# Substitutions in a minibinder against tRNA-guanine(15) transglycosylase

The target is archaeal tRNA-guanine(15) transglycosylase, possibly a single domain of it.

Target sequence: MKIKSRNVLRKTDEKALINDIVEAFGDASAFINKKLEHVATDEWEFIFVEGESMLFKVEGKVFPTVKGALRLNPARRRVVVDPGAVKFLINGADVMGPGVVEADPSIKEGDLVIVVEKAHGKALAIGRALVAGNEMPGKKGKAVKSIHYVGDELWNLEQK

Starting binder sequence: MSLREKVLEVLKEIREEIDENGVLSDFKIYDVSVDGSSSLLLLFYEDEGTYYLFLKLRKEGEKTTFAITSKDIDELKEAVLEEVDKFE

Folding the sequences together gives this model.
Amino acid sequence: MKIKSRNVLRKTDEKALINDIVEAFGDASAFINKKLEHVATDEWEFIFVEGESMLFKVEGKVFPTVKGALRLNPARRRVVVDPGAVKFLINGADVMGPGVVEADPSIKEGDLVIVVEKAHGKALAIGRALVAGNEMPGKKGKAVKSIHYVGDELWNLEQK
Amino acid sequence: MSLREKVLEVLKEIREEIDENGVLSDFKIYDVSVDGSSSLLLLFYEDEGTYYLFLKLRKEGEKTTFAITSKDIDELKEAVLEEVDKFE
């Protein structure tokens, strides 16, 4: 993955981004008084915060990366998986319903979600809900399509 | 440095934290390049006295994933090193 452009956000774009984060997650403190950059690569668009890849653009929406989710620790859009799923997540597998312990009931089909592990709530993947959150625990088949996971090419993007 | 040596280094770091504090306070993620063609991703945490370790190894395009749980960190270390030795 190769960086194509990198520019400090204009103030109007920064304000819009902060408002979107507050609306989505209720807290944008990680982004206040920080150097915010728009970074485009051959595959993804990002928002870097103090040189770290905290957010990326997915299907026209700005959402936390795994690194961003680890730092923000959002309370919303979480899908909690049992330890048996972790091995598969770090290889890019989709989340199967039997691996889901619980999920935010506000999640609707098609929503971007944060896949977290049960013991400490640490984010391990970003995905798209294939069913509503309340339908995920114990569902036969897939519950979340993996988009980005700890240890993938996006996670390994060097931040300069 | 080899994959085995780097895994040992990470496990030593984890063991020292457990010995000093009596528990791990967090979910550990180690993502390390070893020699330009080899890398490891090691996830490690504790839950109610049980240790969970997840290891992904890569070497020259080959990869393997290993998972183990145990209440005995020395058992974990032995199992992890066995898998690393099989992979190398």
């Amino acid at each position: 993955m190769k960086i194509k452009s990198r520019n400090v956000l204009r103030k109007t774009d920064e304000k819009a981004l902060i408002n979107d984060i507050v609306e989505a997650f209720g807290d944008a403190s990680a982004f206040i008084n920080k150097k915010l950059e728009h970074v485009a690569t051959d595959e993804w668009e990002f928002i870097f915060v103090e040189g770290e890849s905290m957010l990326f653009k997915v299907e026209g929406k700005v959402f936390p990366t795994v690194k961003g989710a680890l730092r923000l620790n959002p309370a919303r859009r979480r899908v909690v998986v049992d330890p048996g799923a972790v091995k598969f997540l770090i290889n890019g597998a989709d989340v199967m319903g039997p691996g889901v312990v619980e999920a935010d009931p506000s999640i609707k089909e098609g929503d971007l979600v944060i896949v977290v592990e049960k013991a400490h709530g640490k984010a391990l993947a970003i995905g798209r809900a294939l069913v509503a959150g309340n339908e995920m625990p114990g569902k036969k088949g897939k519950a979340v399509k993996s988009i980005h996971y700890v240890g993938d090419e996006l996670w390994n993007l060097e931040q300069k | 440095m080899s994959l085995r040596e780097k895994v040992l280094e990470v496990l030593k770091e984890i063991r020292e934290e457990i010995d000093e504090n009596g528990v791990l306070s967090d979910f550990k993620i180690y993502d390390v390049s070893v020699d330009g063609s080899s890398s490891l991703l090691l996830l490690f945490y504790e839950d109610e006295g049980t240790y969970y370790l997840f290891l992904k190894l890569r070497k020259e395009g080959e990869k393997t994933t290993f998972a183990i749980t145990s209440k005995d960190i020395d058992e974990l270390k032995e199992a992890v090193l066995e898998e690393v030795d099989k992979f190398e």

Every structure and binding effect described here is a computational prediction, not a measurement.

## 1. I29E + L41N

Is this mutant predicted to bind more tightly or more loosely than the reference, the best design so far and at present the starting binder?

Result: Far more loosely, with no reliable model of the complex. In the reference, I29 on the binder's first strand rests against target L70 and W155, and L41 on the second strand meets target V150. Charged and polar side chains probably suit this nonpolar patch poorly. The starting binder remains the reference.

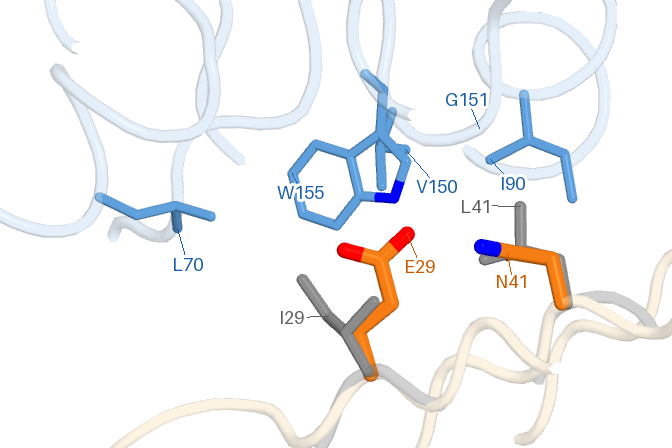
I29E + L41N overlaid on the earlier design's pose near target L70, V150 and W155, with old side chains gray, new ones orange and target residues blue. In every panel, a dashed line is a polar contact in that particular model; only those that persist from model to model count as bonds in the text.

## 2. V23E + K56Q

Does this mutant retain less predicted affinity than the reference?

Result: No, it holds more and becomes the reference. On the binder's third strand, Q56 keeps the lysine's hydrogen bond to the backbone of target I90 and adds one to target N91. Binder T65 also settles against both residues. Loop position 23 makes no lasting contact either way, so the glutamine's amide, able to donate and accept hydrogen bonds, is the likelier cause.

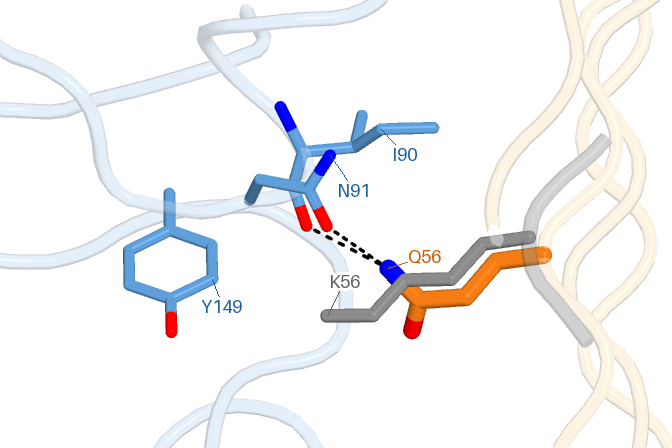
K56Q beside target I90, N91 and Y149.

## 3. D31E + L41F + D47E

In which direction is affinity expected to shift?

Result: Sharply downward, and the binder finds no dependable position. In the reference, first-strand D31 hydrogen-bonds to target W155, while second-strand L41 contacts target I90 and V150, and D47 contacts target A119. All three replacements are larger and may crowd the interface, but their effects cannot be separated. The reference stands.

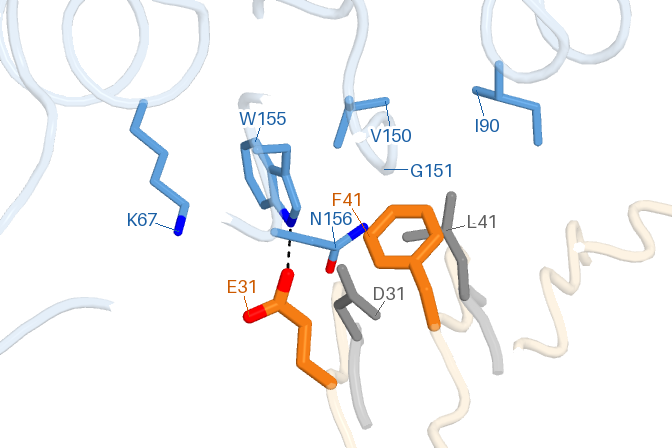
L41F and D31E near target I90, V150 and W155.

## 4. D26E + D31L

Is this a stronger binder, a weaker binder or no change, by prediction?

Result: A much weaker binder, without a credible bound structure, so it is dropped. Binder loop residue D26 ordinarily forms a salt bridge with target K122, and glutamate keeps that charge. Leucine at 31, however, cannot make the side-chain hydrogen bond to target W155. Both mutants that replace D31 fare badly, suggesting that aspartate's length and polarity matter, although neither isolates it.

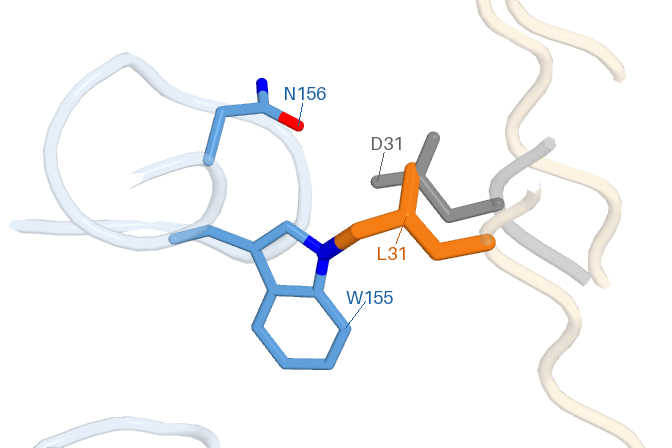
D31L beside target W155 and N156.

## 5. Y45L + E46Q + F66E

How do these substitutions alter the modelled interaction?

Result: It is enhanced, and all three carry forward. On the binder's second strand, Y45 lies against target A119 and H120, whereas L45 meets target P83 and E117. Binder D47 now reaches P83, and both D47 and E48 form salt bridges with target K118. The smaller leucine may let this region reseat and pair its charges, outweighing the contacts lost from binder I29 to target L70 and binder L41 to target I90. Q46 and fourth-strand E66 only graze the target.

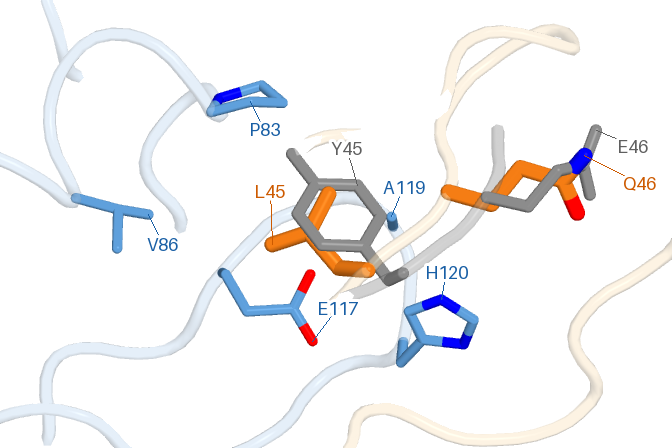
Y45L and E46Q near target P83, E117, A119 and H120.

## 6. S25L + K63A

Is complex formation predicted to be favoured or disfavoured?

Result: Disfavoured, so the reference stays. K63, on the binder's fourth strand, hydrogen-bonds to target N91, which alanine can only brush. Binder Q56 loses its bond to N91 too, and loop position 25 loses a faint contact with target H120. New contacts with target V150 and Q159 apparently do not compensate for the lost bonds.

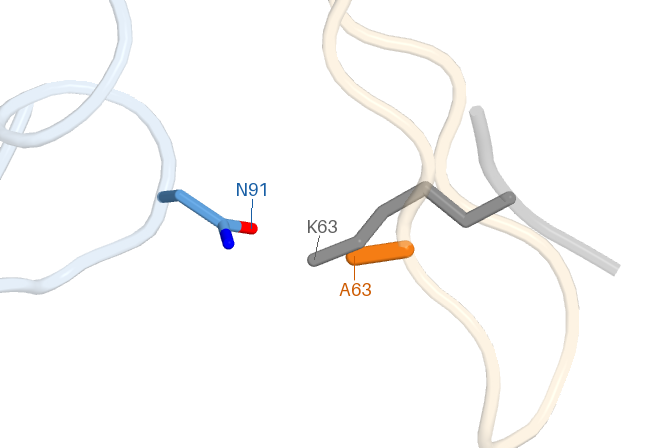
K63A beside target N91.

## 7. F27L + T65V

Should this mutant bind more tightly or more loosely than the reference?

Result: More tightly, by prediction, and it becomes the reference. In the binder's loop, L27 keeps the phenylalanine's contacts with target H120 and K122 and trades L124 for E117, while binder L43 takes up L124. On the fourth strand, V65 gives up threonine's hydrogen bond to target N91 but lies against K87 as well as I90 and N91.

Binder I29 also gains target V150, and binder L41 gains target W155. Better nonpolar fit may outweigh the losses, which include the bond from binder Q56 to N91 and the contact of binder L45 with target P83.

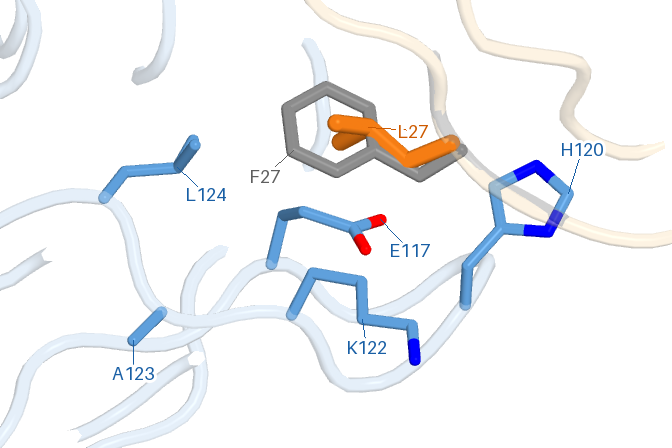
F27L among target E117, H120, K122 and L124.

## 8. L27Q + L41N

Does this mutant keep less computed affinity than the reference?

Result: Yes, far less, and no trustworthy complex emerges. Binder L27 normally nestles among target E117, H120 and K122, and L41 covers target V150 and W155. Both become polar amides. L41N also appears in mutant 1, which suggests that this nonpolar patch tolerates asparagine badly. The reference is unchanged.

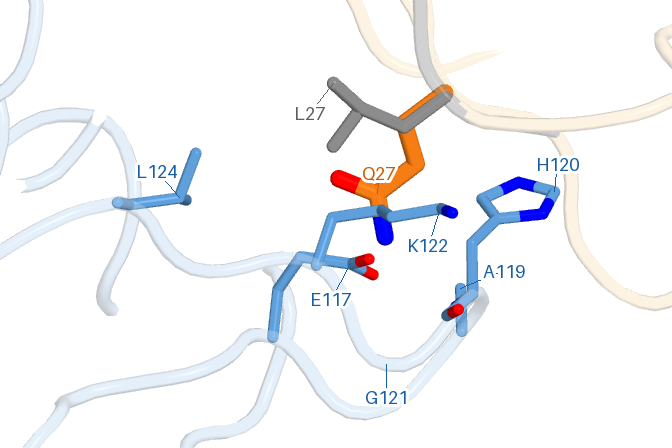
L27Q overlaid on the earlier design's pose near target E117, H120 and K122.

## 9. I29T + K63Q + E66M

Which way does predicted affinity move?

Result: Steeply downward, with no well-defined binding position, and the mutant is discarded. Threonine offers less nonpolar surface than binder I29 to target V150 and W155. Glutamine is shorter than binder K63, which hydrogen-bonds to target Y149 and to both the side chain and backbone of N91. Either change could be responsible, while binder E66 only skims target K87.

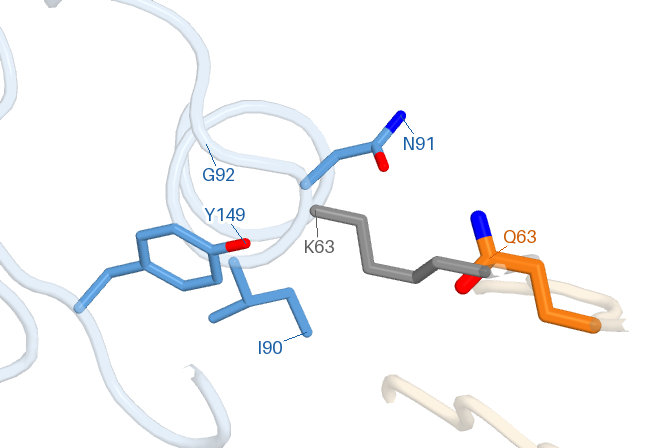
K63Q overlaid on the earlier design's pose near target N91 and Y149.

## 10. D47E + F54Y + V65I

Does the prediction class this mutant as stronger, weaker or unchanged?

Result: Weaker, and the reference holds. Binder E47 still touches target P83 but loses A119 and the salt bridge to K118. Binder E48 loses its bridge too, and L45 leaves target E117. Third-strand Y54 keeps the ring's contacts with target V86, K87 and I90 and adds a hydrogen bond to the P83 backbone, while I65 keeps valine's partners. The longer acid at 47 is thus the likeliest cause.

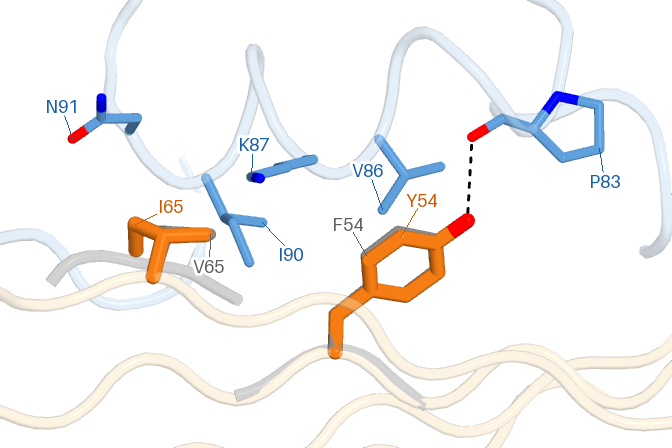
F54Y and V65I against target P83, V86, K87, I90 and N91.

## 11. K63R + V65T

What happens to the computed interaction?

Result: It is essentially unaltered, so neither substitution is kept. Of the lysine's contacts, binder R63 retains only a hydrogen bond to target N91. Binder T65 leaves target K87 but bonds to N91, as does binder Q56. These gains may offset losses that include binder L41 against target W155 and binder F54 against target I90.

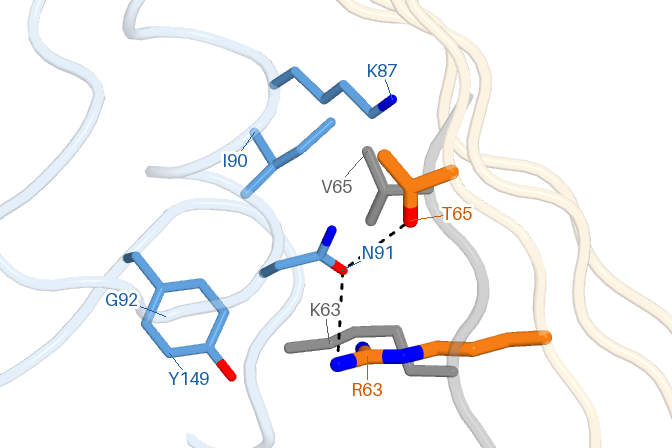
V65T and K63R near target K87, I90, N91 and Y149.

## 12. F54Y + R58Y

Does the model favour or disfavour complex formation with these substitutions?

Result: Neither; it is about the same, and the reference stays. Binder Y54 again keeps target V86, K87 and I90 and bonds to the P83 backbone. Farther along the third strand, Y58 loses arginine's hydrogen bond to the backbone of target G151. The two effects may cancel, or both may be small.

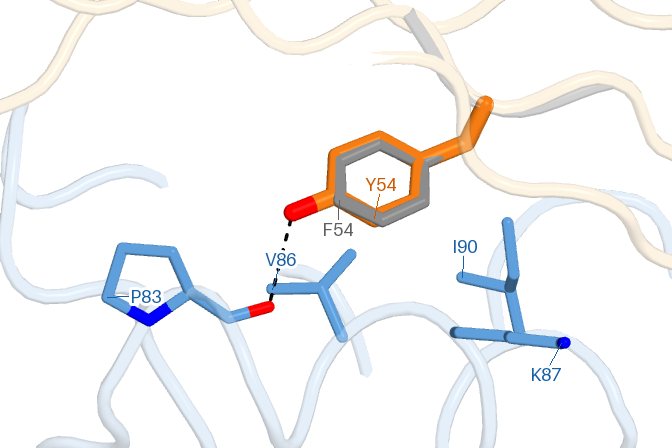
F54Y beside target P83, V86, K87 and I90.

## 13. L24Q + F54L + E66Q

Is binding expected to be tighter or looser than in the reference?

Result: Much looser, so the mutant is set aside. Binder loop residue 24 loses its contact with target H120, and binder Q46 loses its backbone bond there, although S25 gains one. Binder I29 and L43 leave target V150 and L124, respectively, and position 66 no longer grazes target K87. L54 reaches the same target residues as phenylalanine, perhaps covering them less fully. No single contact explains so large a drop.

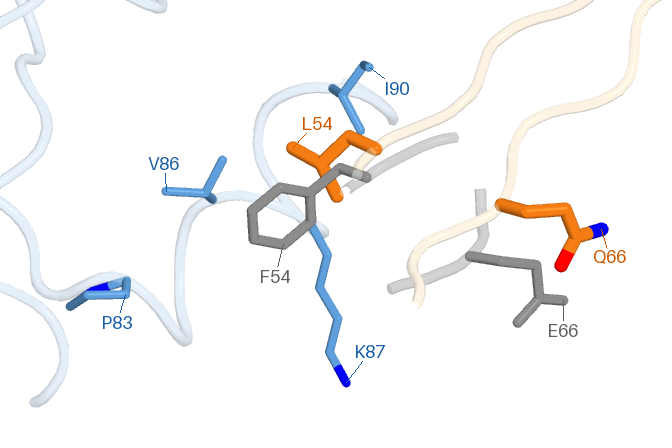
F54L and E66Q near target V86, K87 and I90.

## 14. L27Q + Q46H

Is this mutant expected to have less affinity than the reference?

Result: Yes, and it is not kept. Binder Q27 still meets target E117, H120 and K122, and H46 preserves the backbone bond to H120. Only the contact of binder L43 with target L124 disappears, so the contacts explain little. The complex survives L27Q here, which points further to L41N in mutant 8.

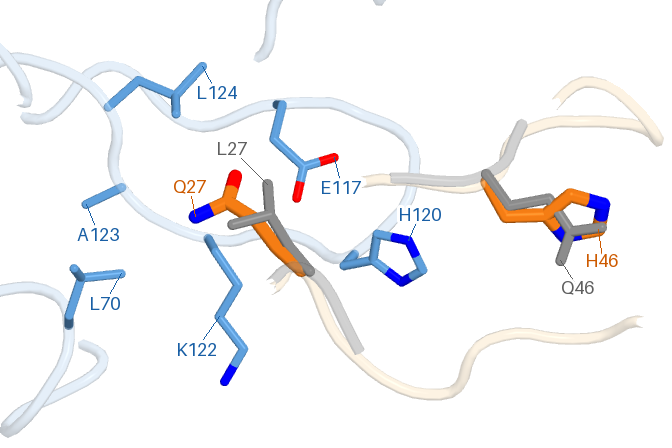
L27Q and Q46H near target E117, H120, K122 and L124.

## 15. Q46E + R58K

In which direction does computed affinity go?

Result: Downward, leaving the reference in place. Binder E46 and K58 keep their hydrogen bonds to target H120 and G151, respectively. Despite gains at binder S25 and L45, binder L24, L27 and L43 lose target H120, E117 and L124, in that order. An added negative charge near target E117 may unsettle this region.

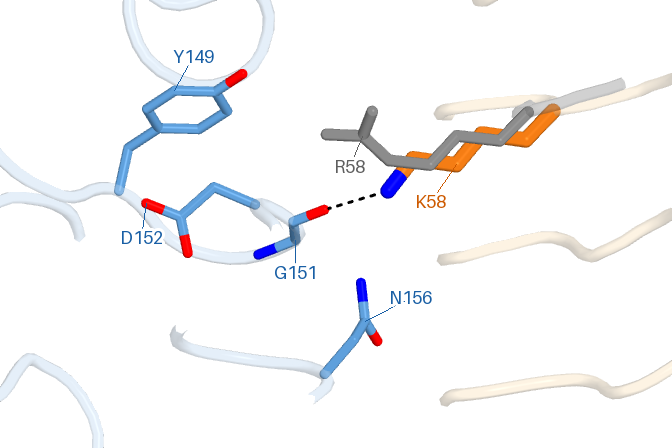
R58K near target Y149, G151 and D152.

## 16. L43N + R58K

Stronger binder, weaker binder or no change: which is predicted?

Result: A far weaker binder with no convincing bound arrangement, so the reference remains. In mutant 15, R58K preserves both the complex and the bond to target G151, which makes L43N the main suspect. It puts a polar amide on the binder's second strand where leucine meets target L124.

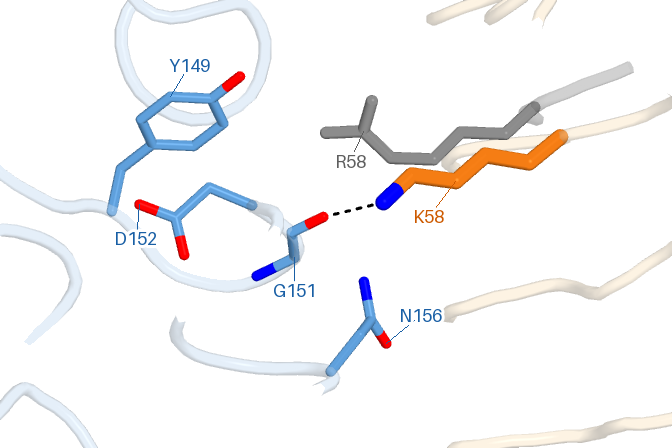
R58K near target G151, D152 and N156.

## 17. L27V + D47W

How does this pair change the predicted interaction?

Result: It is diminished, and the pair is dropped. Binder V27 keeps leucine's target partners. W47 lies against target P83, K118 and A119 but cannot form aspartate's salt bridge, a plausible cause. Binder L45 also leaves target E117, and the backbone bonds to target H120 shift from binder Q46 to L24 and D26.

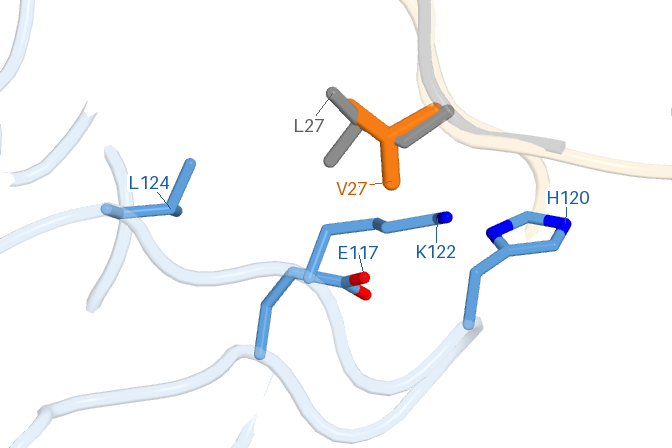
L27V among target E117, H120, K122 and L124.

## The final design

Mutant 7 is the best overall and is predicted to bind far better than the starting binder. It carries V23E + F27L + Y45L + E46Q + K56Q + T65V + F66E.

Final binder sequence: MSLREKVLEVLKEIREEIDENGELSDLKIYDVSVDGSSSLLLLFLQDEGTYYLFLQLRKEGEKTVEAITSKDIDELKEAVLEEVDKFE

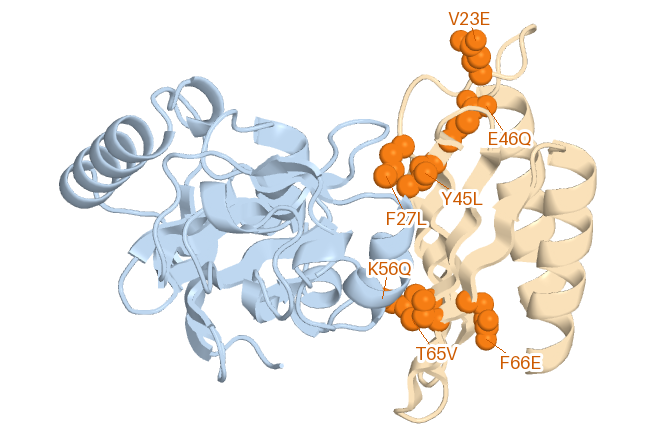
The final complex, with the target pale blue, the binder pale orange and side chains that differ from the start as orange spheres.

## What this target wants from a binder

Because every mutant combines substitutions, preferences at single positions are inferences. The predictions favour an aliphatic centre, with binder I29 and L41 against target V150 and W155, and binder L43 against target L124. Leucines at binder positions 24, 27 and 45 suit the stretch from target E117 to K122. The target helix bearing V86, K87 and I90 takes an aromatic ring at binder position 54, with valine or threonine at 65.

Around this centre, the predictions favour well-placed polar groups. Binder D26 pairs with target K122, binder D47 and E48 with target K118, and binder D31 with target W155. Binder Q56 bonds to the backbone of target I90 and V150, and a long basic residue at binder position 63 reaches target N91.

The predictions argue against polar residues at binder positions 29, 41 and 43, and more tentatively at 24 and 27. They also discourage replacing D31 or D47, even with glutamate, shortening K63, or restoring an acid at 46.